# Fitting a nanobody to the strand edge of a DUF3006 protein

How does a binder grip a surface where greasy side chains, charged groups and exposed backbone lie side by side? That is the problem at this site on a DUF3006 domain-containing protein from Planococcus. Its leucines sit close to glutamates and an arginine, and covering hydrophobic surface risks stripping water from the charges next door.

Target sequence: MKGILDRIEDDLYAVILVEEEGLELILPANRLPAGSTINSWFNIDAEDGQLAVTLDYETSFIKTKQAEEIMARLRKQKKGSRFKRE

Starting nanobody: QVQLQESGGGLVQTGGSLRLSCKASGRTSSILTTAWSRQAPGKQREFVASISSIRGTTYYSGSVKGRFTVSRDNAKETVYLQMNDLKPEDSAVYYCAAGDFVLTGGYISFYQYWGRGTQVTVSS

Predicted structure:
């Protein structure tokens, strides 16, 4: 399942939101993968019967590209309206 | 290492009550959550209830909410599951599990430590 780093509580606990399941995963912040930041996406899996939290660079990349595409479409929509008056 | 031992299972009539205990031993200071799960014959193991050591926050599956209460006695290193208004569909082997994380909801596949289970049988 996938989650996003929402916040650090009490400077000790990372809170990861699993929005598709409506769940929160809370673990010691020092258990986060290196390179984790607020809004990083993770894969959350069981490996050998243990919780595994790994950075999901693919999901983070896709979400960033989707946001960039939406903004680019909105900008083109404004310019297209100007061209329509021509 | 953490060892977990369940007790308190048995036979009870529909509408009756039981209290299960999960005693933890070993390196118990690393435990952030203790959870109860159950497995009936031919069914997948399912989440029942959990309690966090961070703030004592409890979570329940929809099928037991309002009937079951999870609690913790830190002095005894024991977590309890009070089961009231028991129904035949509550019959299962009940397991306790522990992890060094909190999961707010019914996800059980990630717990590291498991007990051996205690049988609860609810007769009609």
């Amino acid at each position: 399942m996938k989650g996003i780093l929402d916040r650090i509580e009490d400077d000790l606990y990372a809170v990861i939101l699993v929005e598709e399941e409506g769940l929160e995963l809370i673990l010691p912040a020092n258990r986060l993968p290196a390179g984790s930041t607020i809004n990083s996406w993770f894969n959350i899996d069981a490996e050998d019967g243990q919780l595994a939290v790994t950075l999901d660079y693919e999901t983070s990349f896709i979400k960033t590209k989707q946001a960039e595409e939406i903004m680019a479409r909105l900008r083109k929509q404004k310019k297209g309206s100007r061209f329509k008056r021509e | 290492q953490v060892q977990l031992q369940e007790s308190g299972g048995g036979l009870v009539q529909t509408g009756g009550s039981l209290r299960l205990s999960c005693k933890a031993s070993g390196r118990t200071s690393s435990i952030l959550t203790t959870a109860w799960s159950r497995q009936a014959p031919g069914k997948q193991r399912e989440f029942v209830a959990s309690i966090s050591s961070i703030r004592g926050t409890t979570y329940y599956s929809g099928s037991v909410k309002g009937r079951f209460t999870v609690s913790r006695d830190n002095a005894k290193e024991t977590v309890y599951l009070q089961m009231n208004d028991l129904k035949p569909e509550d019959s299962a082997v009940y397991y306790c599990a522990a992890g060094d994380f909190v999961l707010t909801g019914g996800y059980i596949s990630f717990y590291q430590y498991w007990g051996r289970g205690t049988q609860v049988t609810v007769s009609s």

All structures and binding outcomes here are computed predictions, with no measurements behind them. Numbering runs sequentially along each chain, without an antibody scheme.

The nanobody's third binding loop, CDR3, makes most of the starting contacts, with its V102 and T104 pairing backbone to backbone with target I26 and E24. Each variant is built on the working design, the best so far, and its substitutions carry forward only if it improves on that design.

Variant 1. Hypothetically, would L32V+R55K+V102N leave the nanobody worse at binding the target, or better? Prediction: worse. In the working design, binder L32 touches target P28, R55 forms a salt bridge with target D10, and V102 lies against target I26. The variant cannot be placed confidently. Polar asparagine may suit that isoleucine poorly, though the substitutions cannot be separated.

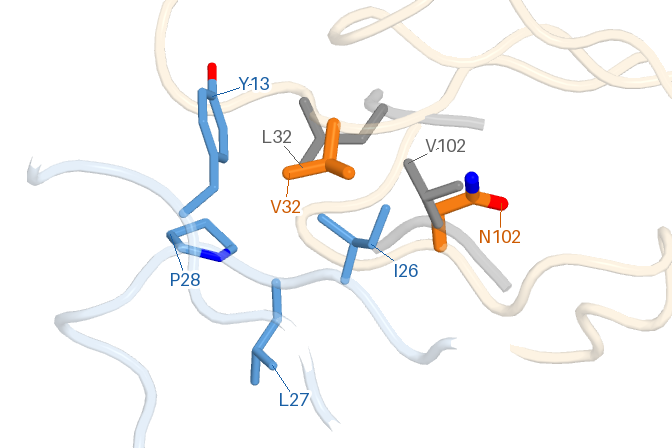
L32V+V102N near target I26 and P28, with old side chains gray, new ones orange and target residues blue. Here and below, any dashes link polar atoms that lie close in one sampled model; the text counts only contacts that most of the models share.

Variant 2. In which direction does I54W+D100Q+F110N push binding? Prediction: it stays about level, so the working design stands. In CDR2, W54 keeps the contact with target Y13, reaches target I26 and hydrogen-bonds to target E9. Q100 replaces a salt bridge to target R31 with a hydrogen bond, while N110 leaves target M1, D45, A46 and L51 for D48. Gains and losses may cancel.

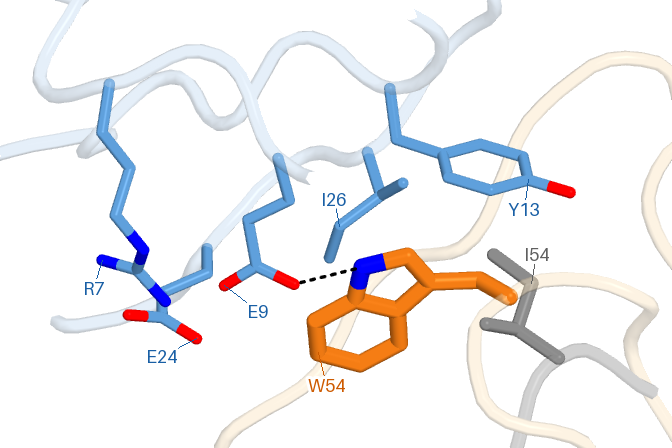
I54W beside target E9, Y13 and I26.

Variant 3. With L32R+G105S+Y111R, would the binder hold on more firmly? Prediction: no, less firmly. Arginine replaces the CDR1 leucine resting on target P28, while binder G105 and Y111 only graze the target to begin with. No reliable complex emerges, leaving the cause open.

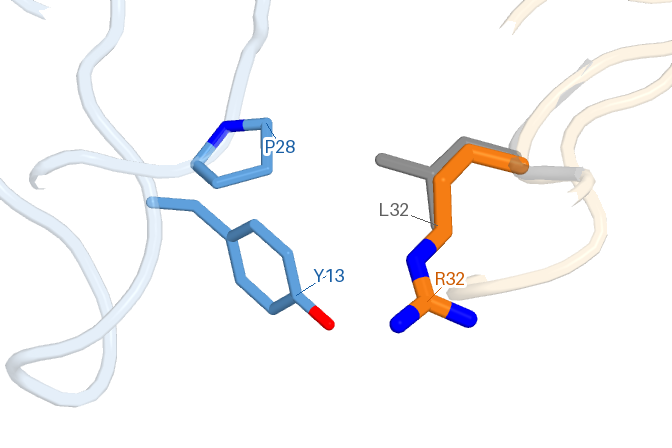
L32R overlaid on the working design's pose, near target Y13 and P28.

Variant 4. Does T57S+Y107T+S109L cost any binding? Prediction: no, it gains, and this becomes the working design. L109 lies against target E21, whereas the serine only brushes target A46. T107 keeps the contact with target L23, and binder position 57 has no steady partner either way. The new leucine contact may outweigh several losses, including binder R55's salt bridge to target D10.

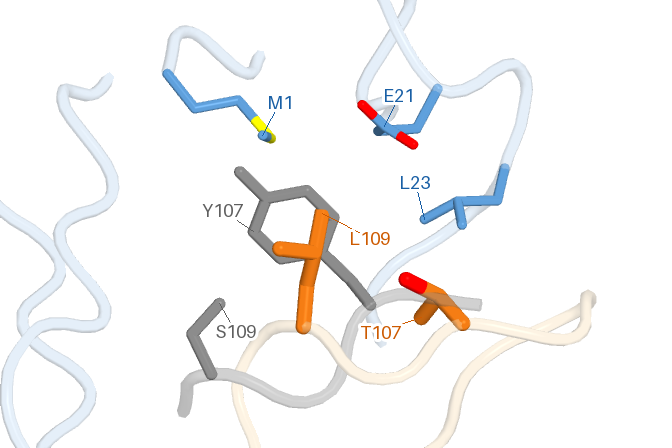
Y107T+S109L with target M1, E21 and L23.

Variant 5. Does F101L+T104S+L109S disrupt association with the target? Prediction: yes, severely. The substitutions shrink binder F101 on target L25 and L51, T104 on target E24, and L109 on target E21. The resulting binding geometry is uncertain, but lost hydrophobic coverage is a plausible cause.

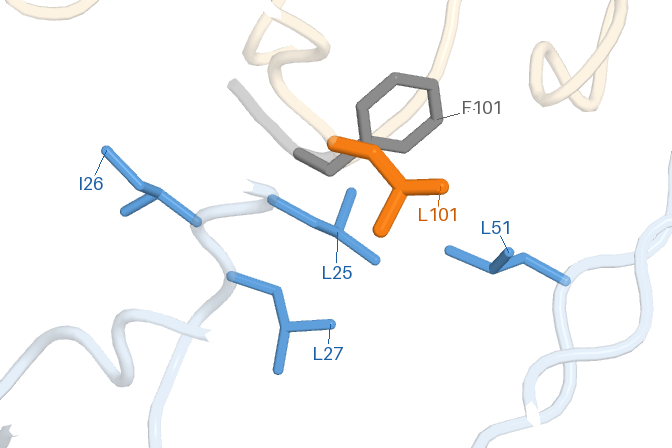
F101L overlaid on the working design's pose, near target L25 and L51.

Variant 6. How does D100S+Y111A+Q112N alter recognition of the target? Prediction: it worsens sharply. Serine cannot supply the charge that binder D100 pairs with target R31, and the other substitutions shorten side chains near target G49. The missing salt bridge is a suspect, with no dependable structure to confirm it.

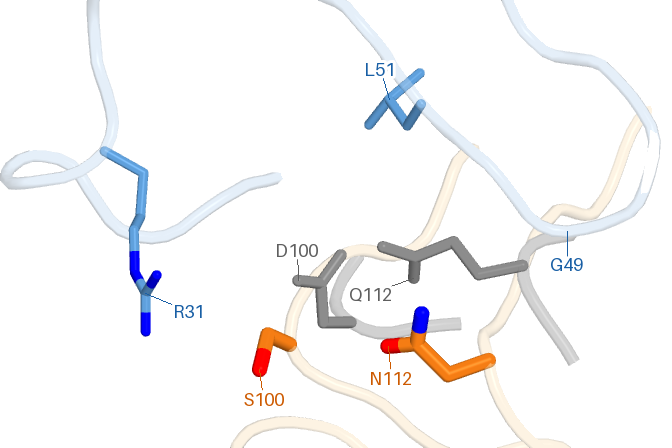
D100S+Q112N near target R31, G49 and L51.

Variant 7. Would L103I+T107K make for a better binder or a worse one? Prediction: worse. Beforehand, binder L103 and T107 rest on target L25 and L23 respectively; afterwards, the placement is unclear. Those leucines may be poorly served by isoleucine's different branching, lysine's charge, or both.

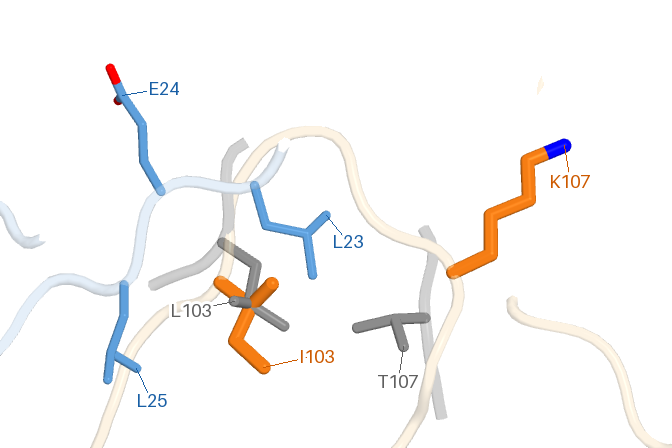
L103I+T107K along target L23, E24 and L25.

Variant 8. Which way does F101N+L103Y+T104K move binding? Prediction: steeply downward. All three positions line the target strand carrying E24 and L25, and the variant finds no convincing fit. Putting a small amide where phenylalanine covers target leucines probably contributes.

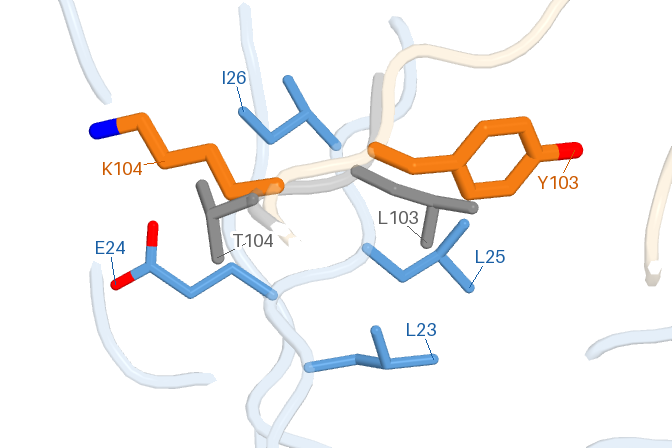
L103Y+T104K along target L23 to I26.

Variant 9. Given T33S+L103W+T104S, would the binder grip more firmly? Prediction: yes, far more firmly, making this the working design. Where L103 touches only target L25, W103 spreads across target V18, L23, E24 and L25. S104 preserves the hydrogen bonds to target E24, and binder position 33 still has no steady contact. The broad indole ring is the likeliest contributor, although it is not tested alone.

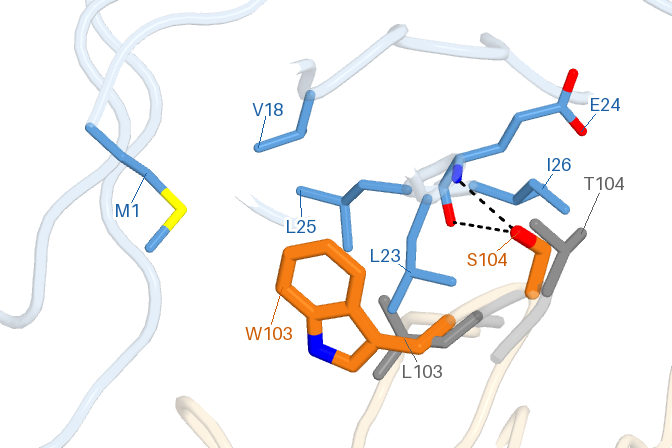
L103W+T104S with target V18, L23, E24 and L25.

Variant 10. Is there a binding cost to D100S+W103L+F110L? Prediction: yes, a large one. L103 retreats to target L25 alone. Binder F110 covers target M1, I44, D45, A46 and L51, but leucine there reaches only M1. S100 hydrogen-bonds to target R31 without pairing charges. Smaller hydrophobic footprints and the lost salt bridge plausibly add up.

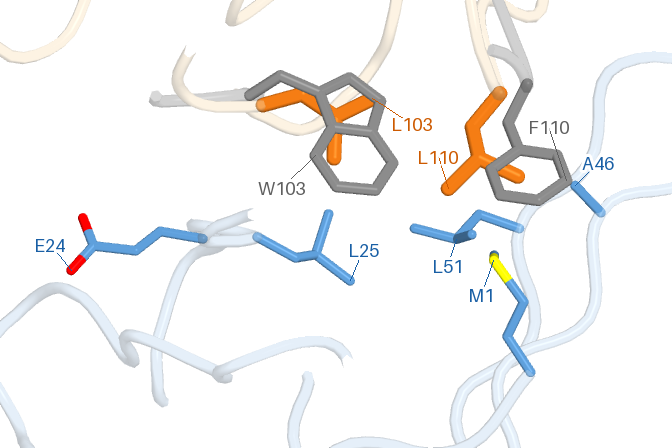
W103L+F110L near target M1, L25 and L51, with the earlier binder overlaid on the new pose.

Variant 11. Does S104V+G105V+F110K disturb the association? Prediction: yes, badly. V104 removes a hydroxyl beside target E24, V105 restricts a flexible backbone position, and K110 brings charge to the largely hydrophobic patch around target L51. Any of these could hurt, and the modelled complex is too uncertain to say which.

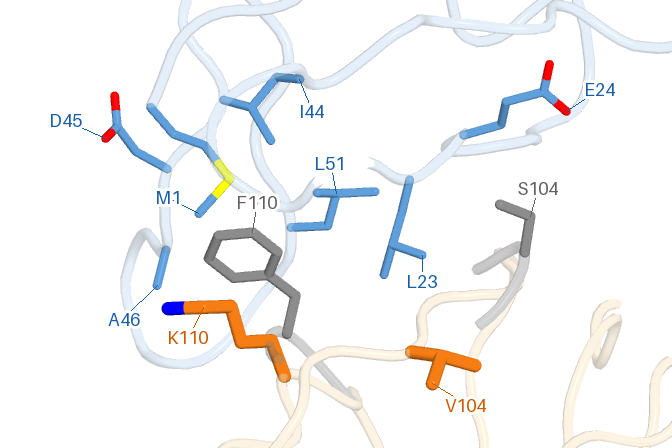
S104V+F110K overlaid on the working design's pose, near target M1, E24 and L51.

Variant 12. What does R55K+S104R+G105S do to recognition? Prediction: it becomes much worse. R104 gains a salt bridge to target E24 but loses serine's extra hydrogen bond to that residue's backbone and approaches the positive target R7. K55 trades a salt bridge, now with target E9, for contact with target L12. The binder shifts, and its V102, T107 and L109 lose their packing, which may outweigh the new charge pair.

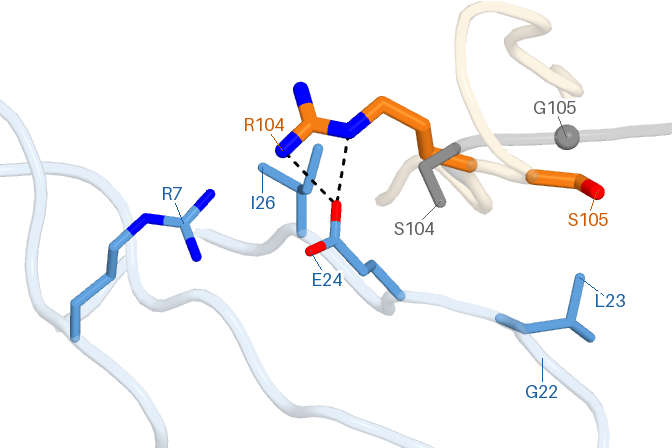
S104R+G105S near target R7, L23 and E24.

Variant 13. Would F101W+W103Y+S104R improve binding or worsen it? Prediction: worsen it greatly. The substitutions resize both rings covering target L25 and again put arginine beside target E24. No trustworthy arrangement results, suggesting that aromatic character alone is not enough here.

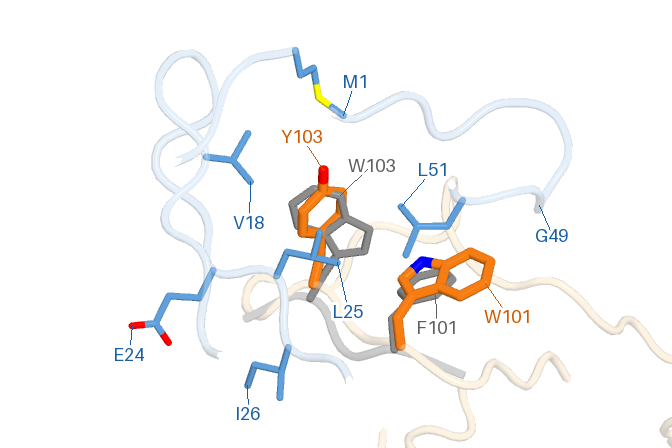
F101W+W103Y near target V18, L25 and L51.

Variant 14. Where does R55N+I108L push binding? Prediction: upward, and this becomes the working design. N55 gives up the salt bridge to target E9, and binder position 108 has no steady target contact before or after. The contacts do not explain the gain.

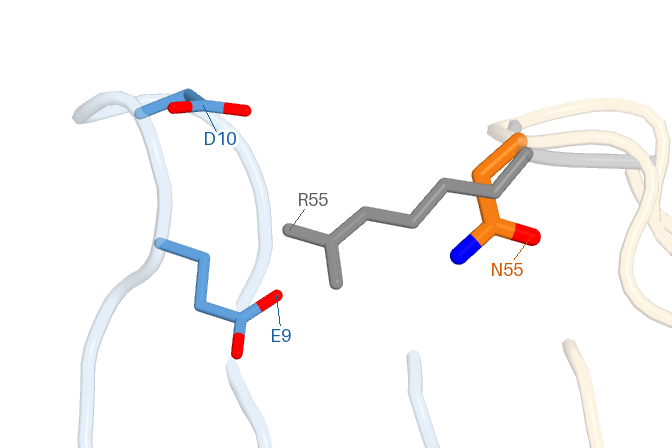
R55N near target E9 and D10.

Variant 15. Carrying D100Y+F101W+L109K, would the binder hold more tightly? Prediction: no, far less tightly. Y100 removes the charge facing target R31, W101 adds bulk at target L25 and L51, and K109 replaces the leucine on target E21. Lysine could in principle pair with that glutamate, but no credible complex forms to show it.

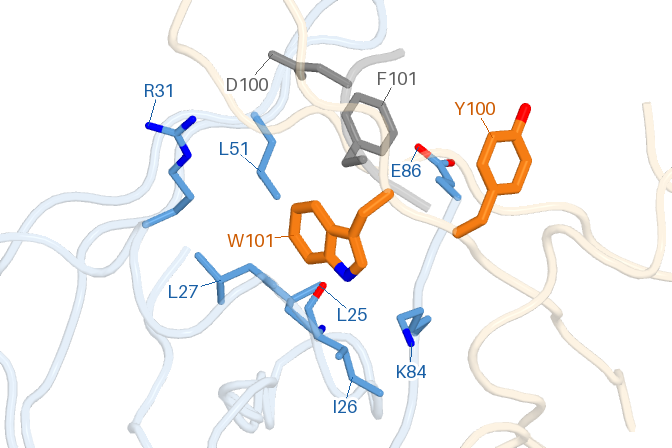
D100Y+F101W near target L25, R31 and L51.

Variant 16. Does F101W+Y113R cost anything in binding? Prediction: yes, a great deal. W101 keeps target L25 and L51 and adds L27, A46 and G49, while R113 loses a glancing contact with target Q50. The binder shifts, and its W103 loses a contact it has by now with target E21. The larger ring may displace the loop, although R113 could share the blame.

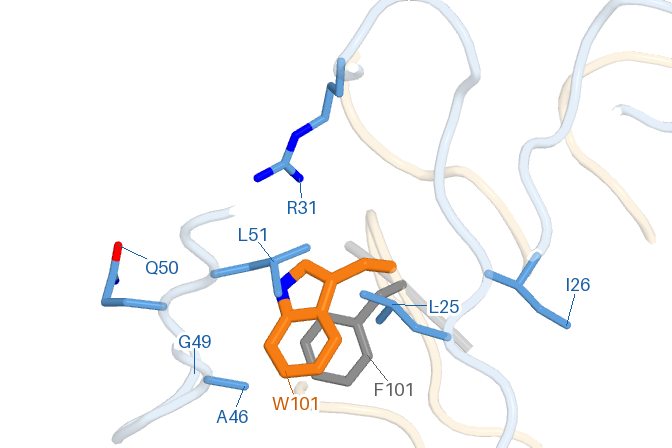
F101W among target L25, A46, G49 and L51.

Variant 17. Does I54W+D100N+G105A interfere with association? Prediction: yes, strongly. W54 adds contact with target I26 and A105 settles against target L23, but N100 has only hydrogen bonds to target R31, and binder W103 leaves target E21. Lost charge or loop flexibility may matter, though variant 2 gives up the same charge with little net effect.

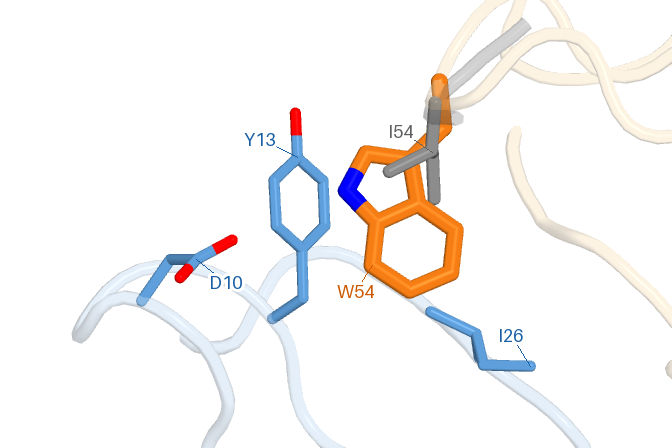
I54W beside target D10, Y13 and I26.

Variant 18. How does G99A+L109S+F110W change recognition? Prediction: it worsens greatly. W110 covers much the same patch as phenylalanine, S109 swaps target E21 for a backbone hydrogen bond with target G49, and A99 makes no steady contact. Binder W103, S104 and T107 lose packing against target E21, E24 and L23 respectively, suggesting that the loop loosens along that side.

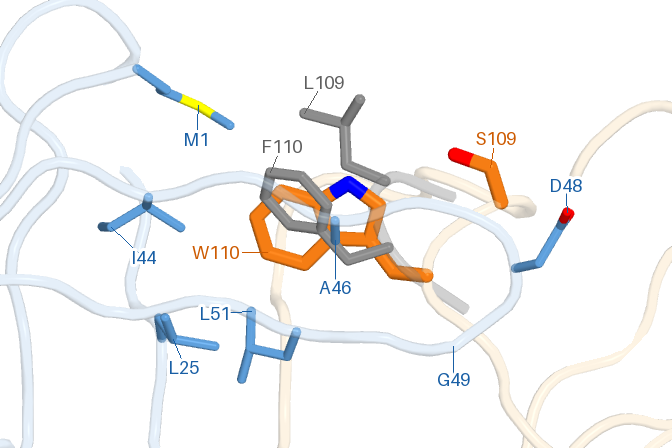
L109S+F110W near target M1, I44, G49 and L51.

The best design overall is variant 14, which carries T33S+R55N+T57S+L103W+T104S+Y107T+I108L+S109L. Its interface is modelled with confidence, and it is predicted to bind far better than the starting nanobody.

Final sequence: QVQLQESGGGLVQTGGSLRLSCKASGRTSSILSTAWSRQAPGKQREFVASISSINGSTYYSGSVKGRFTVSRDNAKETVYLQMNDLKPEDSAVYYCAAGDFVWSGGTLLFYQYWGRGTQVTVSS

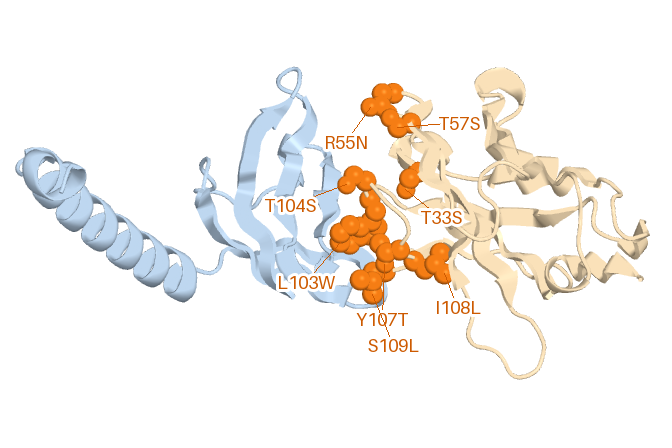
The final complex, with the target pale blue, the binder pale orange and side chains that differ from the start as orange spheres.

What does this target want? The predictions favor a CDR3 that pairs with the target strand at E24 and I26, using valine at binder position 102 and a small hydroxyl side chain at 104. Around that pairing they favor closely fitted hydrophobic groups: F101 on target L25 and L51, W103 across target V18, L23 and L25, L109 against target E21, and F110 on the patch around target M1 and I44. Aspartate at binder position 100 complements target R31, whereas a salt bridge from position 55 appears dispensable.

Because the substitutions come in groups, the warnings are inferences too. The predictions favor keeping glycine at binder position 105, and they argue against resizing F101, shrinking W103, or placing a long, positively charged side chain at 104.